# Swapping nanobody residues against a spinach S1 motif domain

The surface this nanobody covers is made of several strands and their adjoining loops, where valines, leucines and phenylalanines lie among charged side chains. It belongs to the S1 motif domain of small ribosomal subunit protein bS1c from Spinacia oleracea. Every structure and binding effect described here is computed, and none is measured.

Target sequence: DVVVKGKIVGANKGGVVALVEGLRGFVPFSQISSKSSAEELLEKEIPLKFVEVDEEQSRLVMSNR

Starting nanobody: EVQLVESGGGLVQAGGSLRLFCAASGFTVSTDYMAWLRQAPGKRREWVALILPSGSTHYAKSVKDRFTISRDNAKNTVSLQMNSLKPEDTAIYFCAKLNPSRTVSRVSWGQGTQVTVSS

Residues are numbered sequentially along each chain, not by an antibody scheme. Each variant is built on the current lead, the best design so far, and compared with it.

Variant 1. The swaps are Y33H+L52Y+S56N+R106T. Binder Y33 touches target E21 and L23, binder L52 touches E21, S56 has no steady partner, and R106 hydrogen-bonds to the backbone of target Q57. The variant comes out ahead in the prediction and becomes the current lead. Binder H33 keeps a hydrogen bond to the E21 backbone, Y52 rests against that glutamate, and N56 adds a bond to it, while T106 meets target S58. The added bond may help, though no swap is isolated.

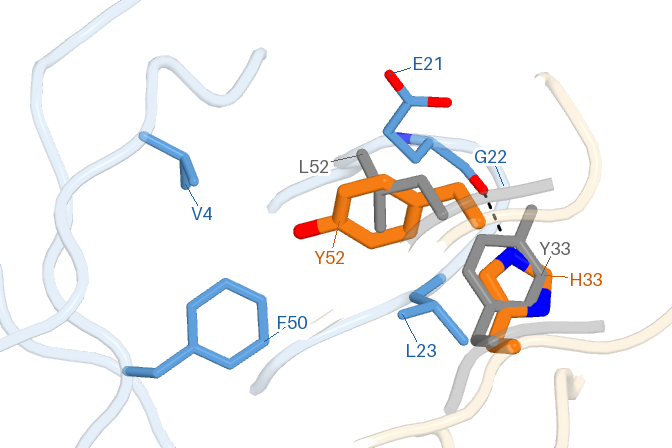
Y33H and L52Y near target E21 and L23, with old side chains gray, new ones orange and target residues blue. Each close-up shows one of several predicted models, with close polar atoms joined by dashes; the discussion ignores those that don't recur across predictions.

Variant 2. In T31N+M34N+H58N, two CDR1 residues without steady target contacts change along with binder H58, which lies against target V2 and V4. The predicted effect is positive, and all three swaps are carried forward. Binder N58 touches the same valines and the other two gain no partner, so the contacts do not explain the gain.

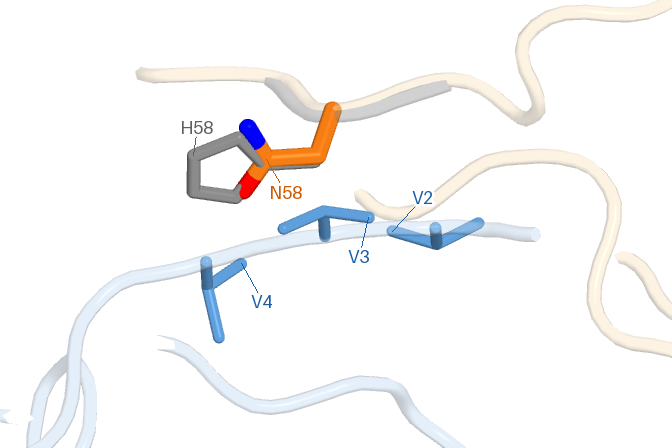
H58N beside target V2, V3 and V4.

Variant 3. S54D replaces a CDR2 serine that hydrogen-bonds to target E21. It is disfavored by the calculation. The aspartate puts a negative charge beside the glutamate, and binder N56 also loses its bond to E21. Repulsion between like charges is the likely cause.

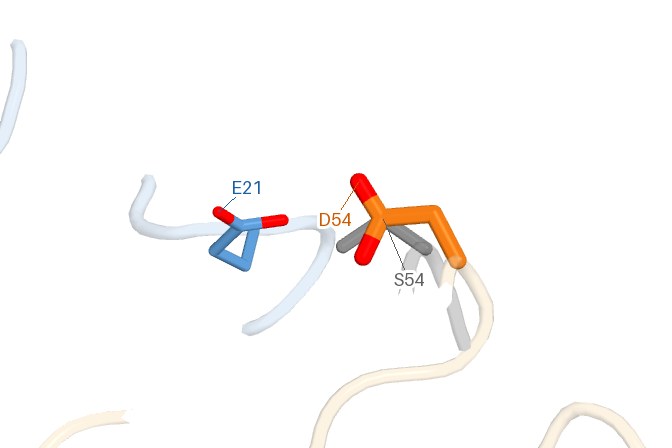
S54D beside target E21.

Variant 4. N99F changes a CDR3 residue with no steady target contact. It comes out slightly ahead in the prediction and becomes the current lead. The phenylalanine only grazes target L23, but binder S101 gains a backbone hydrogen bond to target R24, so the small benefit may come through loop shape.

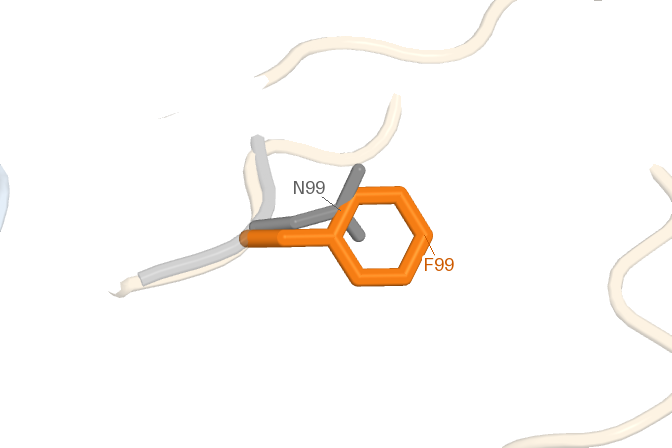
N99F, with no target residue near enough to draw.

Variant 5. H33I+N58I+L98M+T106S alters four contacts: binder H33 with target E21 and L23, N58 with target V2 and V4, L98 with target L23 and L60, and T106 with target S58. The predicted effect is strongly negative. No reliable binding arrangement emerges, so the new contacts and the responsible swap are unknown.

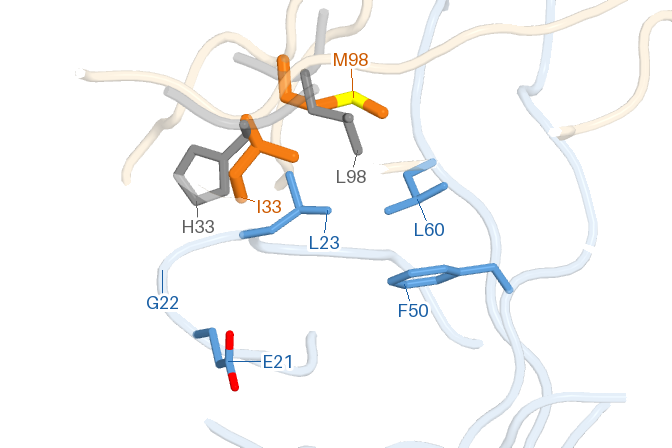
H33I and L98M with target E21, L23, F50 and L60.

Variant 6. Y59F removes the hydroxyl from a CDR2 tyrosine that just brushes target D1 and V2. The prediction is essentially unchanged, and the current lead stays. Phenylalanine makes the same faint contacts, suggesting that the hydroxyl contributes little.

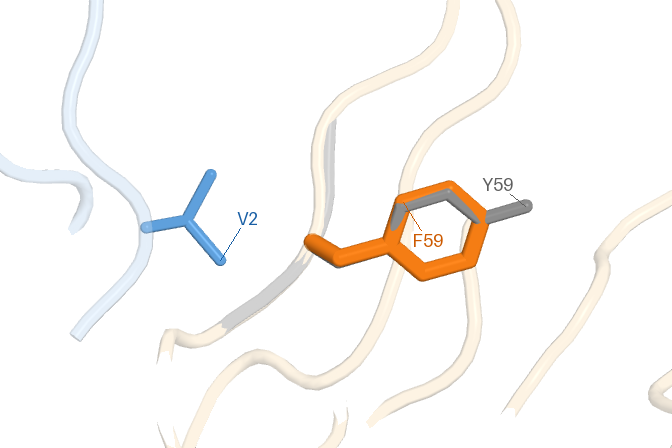
Y59F near target V2.

Variant 7. H33F+T106Q+V107S changes the histidine at target E21 and L23, the threonine at target S58, and binder V107, which rests on target V53 and L60 and pairs backbones with S58. The variant falls far behind in the prediction. Binder F33 loses the hydrogen bond, Q106 and S107 lack steady contacts, and the nanobody shifts, breaking the salt bridge from its R44 to target E52. Losing both polar and nonpolar anchors probably loosens the fit.

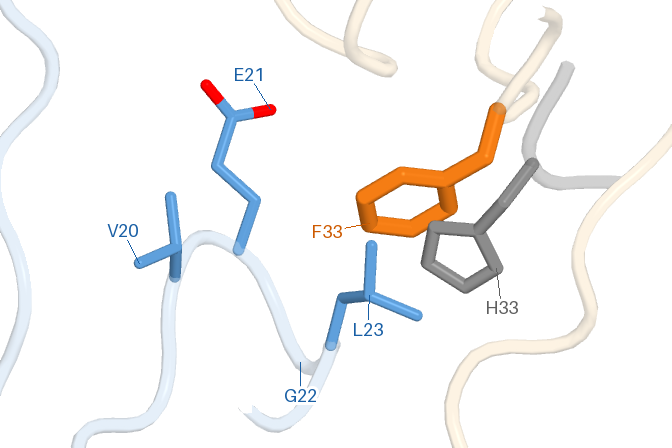
H33F with target V20, E21, G22 and L23.

Variant 8. F99V+R102D+T103Y replaces three CDR3 residues that between them lightly touch target V17, L23 and R24. The calculation disfavors it. Binder Y103 gains a hydrogen bond to target N12, but P100 leaves target L23 and S101 loses its bond to target R24. Those neighboring losses may outweigh the new bond.

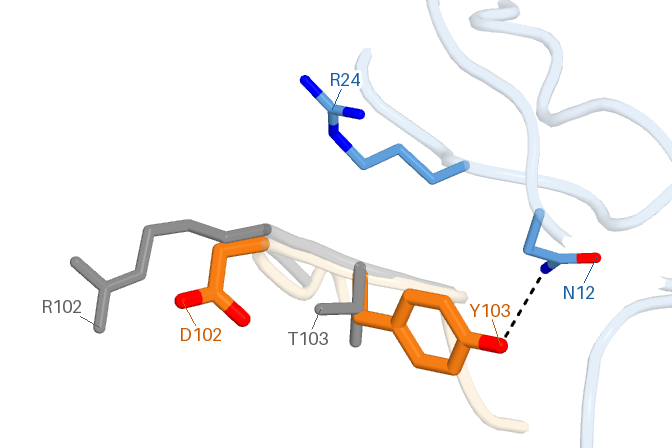
T103Y and R102D near target N12 and R24.

Variant 9. T106R restores the starting arginine where threonine touches target S58. It comes out about level in the prediction and is not kept. The arginine touches S58 too and regains its bond to the backbone of target Q57, which apparently adds little.

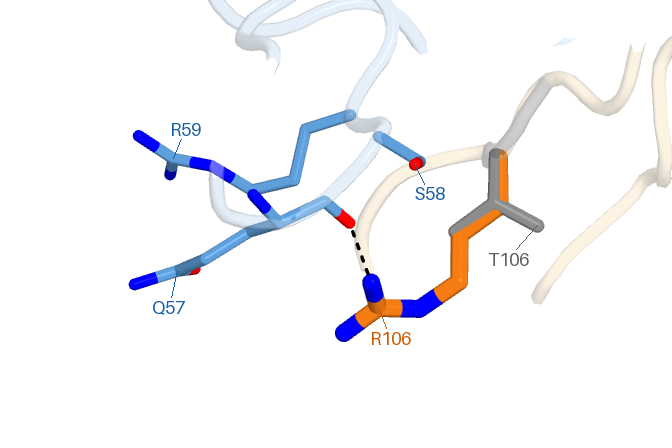
T106R beside target Q57, S58 and R59.

Variant 10. H33F+T103P+S105G+V107L involves binder H33 at target E21, the lightly engaged T103, V107 at target V53 and L60, and S105, which pairs backbones with target R24 and L60. The calculation strongly disfavors this set. The nanobody shifts, G105 only skims target S58, and L107 meets target V53 and E55. Although binder P103 bonds to S58, the hydrogen bonds at positions 33, 105 and 107 vanish, plausibly accounting for the drop.

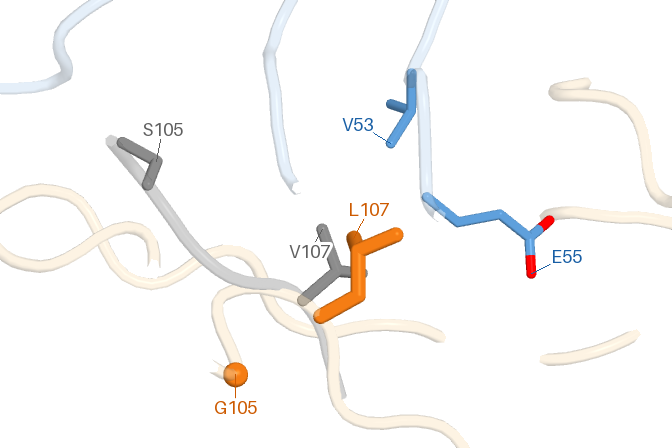
S105G and V107L near target V53 and E55, with the earlier binder superimposed.

Variant 11. H33Y+Y52F+N56S+V107I changes three partners of target E21 and the valine on target V53 and L60. The predicted effect is neutral, leaving the current lead in place. Binder Y33 and S56 still hydrogen-bond to E21, F52 still touches it, and I107 keeps target L60 and the backbone bond to target S58. Similar chemistry seems to preserve the main interactions.

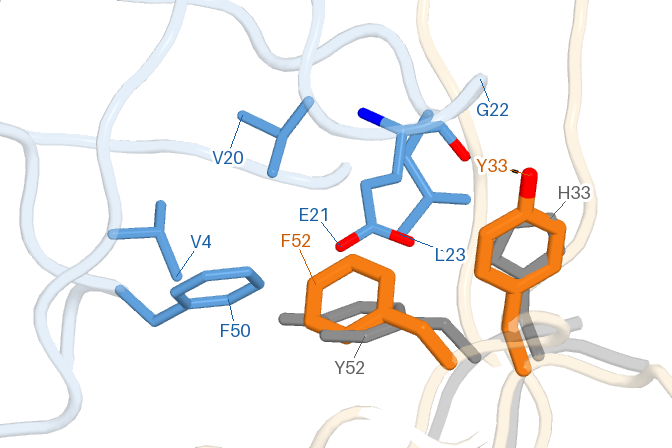
H33Y and Y52F around target V20, E21, G22 and L23.

Variant 12. In L50F+S54Y+P100M+V107G, the old residues touch, respectively, target V2 and F50, E21, L23, and V53, S58 and L60. The variant comes out behind in the prediction. The new phenylalanine keeps its partners and M100 moves to target G22, but Y54 loses the E21 bond and G107 retains only its backbone bond. The binder's R44 salt bridge also breaks, so several losses probably contribute.

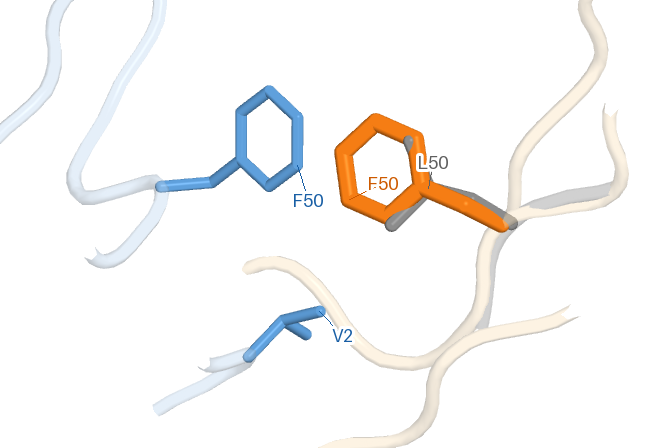
Binder swap L50F against target V2 and F50.

Variant 13. Y59V+P100R+T103D replaces two marginal contacts and the proline resting on target L23. Its predicted effect is negative. Binder V59 stays marginal, R100 grazes target G22, and D103 makes a backbone bond to target R24. Reduced nonpolar contact with target L23 and L60 may be the cost.

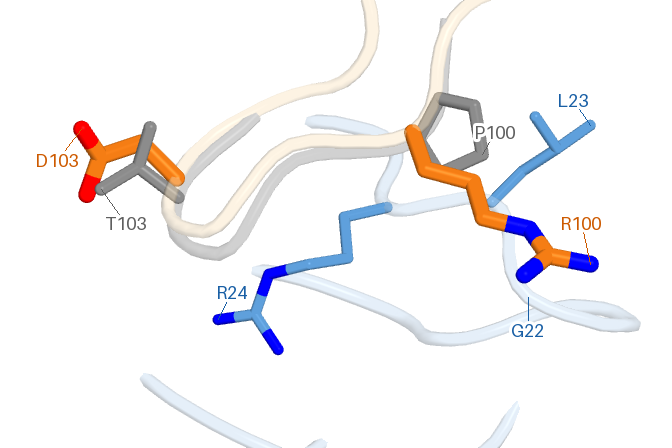
T103D and P100R near target G22, L23 and R24.

Variant 14. S54Y+L98Y+S101Q enlarges two serines, bonded to target E21 and R24 respectively, and the leucine on target L23 and L60. It lands far behind in the prediction. The complex cannot be modelled with confidence, so crowding by the larger side chains is only a guess.

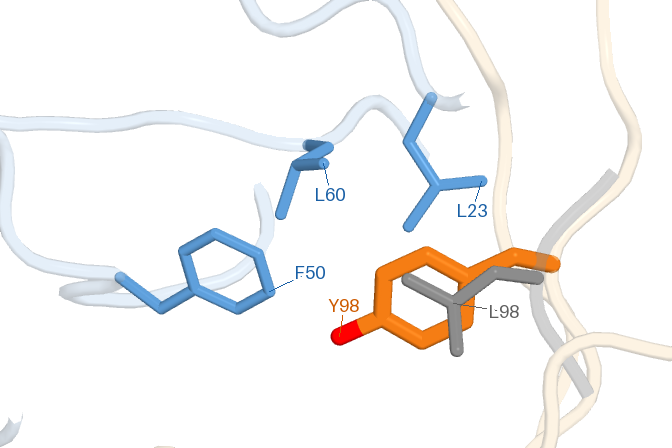
L98Y with target L23, F50 and L60.

Variant 15. S105W+T106H+V107N rewrites the CDR3 stretch that pairs backbones with target R24, S58 and L60. It is heavily disfavored by the calculation, which finds no dependable placement. Tryptophan may not fit the serine's space, and asparagine is a poor match for a nonpolar patch.

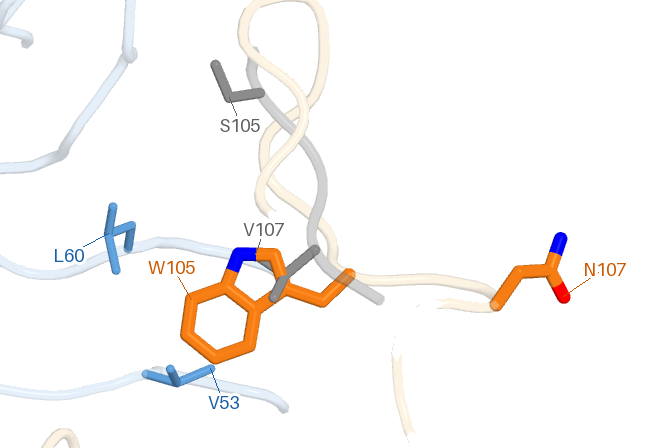
S105W and V107N near target V53 and L60, with the earlier binder superimposed.

Variant 16. N56R+L98M+V107S changes the asparagine bonded to target E21 and two residues that share target L60. The predicted effect is negative. Binder R56 forms a salt bridge with E21, but S54 loses its bond there, and neither M98 nor S107 lies against L60. The charge pair apparently cannot repay those losses.

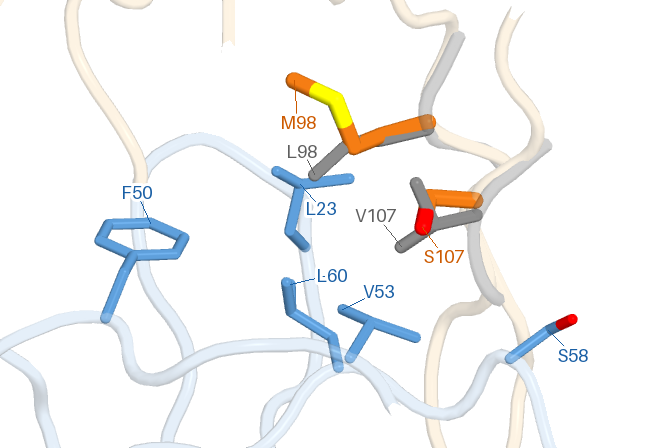
V107S and L98M with target L23, V53, S58 and L60.

Variant 17. V107D changes only the valine that covers target V53 and L60 and bonds to target S58. It comes out far behind in the prediction. The aspartate holds no steady contact, and the nanobody shifts. This isolates position 107, where burying a charge against nonpolar side chains is probably too costly.

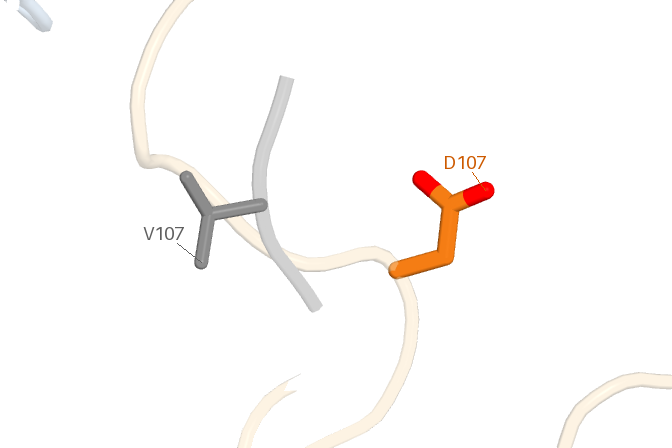
V107D with the earlier binder superimposed and no target residue near enough to draw.

Variant 18. N56H+F99Q+S105E+V107W replaces a partner of target E21, a faint contact with target L23, and both residues that pair backbones with target R24, S58 and L60. The calculation strongly disfavors it and yields no trustworthy arrangement. Added charge and bulk at binder positions 105 and 107 may prevent that close pairing.

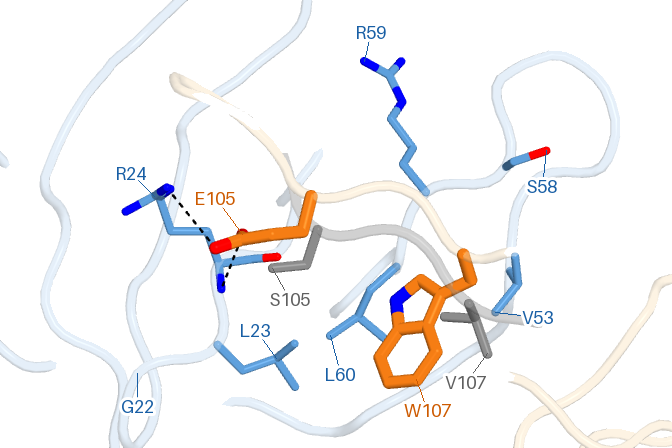
S105E and V107W with target L23, R24, V53, S58 and L60.

The best design overall is variant 4, which carries T31N+Y33H+M34N+L52Y+S56N+H58N+N99F+R106T. It comes out far ahead of the start in the prediction, with a confidently modelled interface.

Final nanobody: EVQLVESGGGLVQAGGSLRLFCAASGFTVSNDHNAWLRQAPGKRREWVALIYPSGNTNYAKSVKDRFTISRDNAKNTVSLQMNSLKPEDTAIYFCAKLFPSRTVSTVSWGQGTQVTVSS

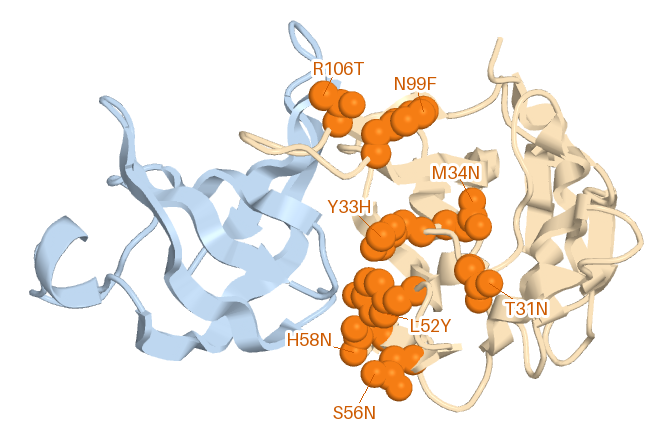
The whole final complex, with the target pale blue, the binder pale orange and side chains that differ from the start as orange spheres.

The predictions favor a binder whose CDR3 pairs backbones with target R24, S58 and L60 while covering target L23, V53 and L60. Binder position 107 suits valine, with isoleucine tolerated in one combination. Small S105 and nonpolar L98 and P100 appear worth keeping, although they change only alongside other residues. Binder framework residues W47 and W109 add nonpolar cover and R44 pairs with target E52, but no swap tests them.

Around target E21, the predictions favor hydrogen-bond donors on the binder: histidine or tyrosine at 33, serine at 54, and asparagine or serine at 56, with an aromatic ring at 52 alongside. The binder tolerates phenylalanine at 59 and arginine at 106. The clearest things to avoid are a negative charge at binder position 54 or 107, and combinations that put bulky residues at 98 or 105 or remove the nonpolar side chain at 107.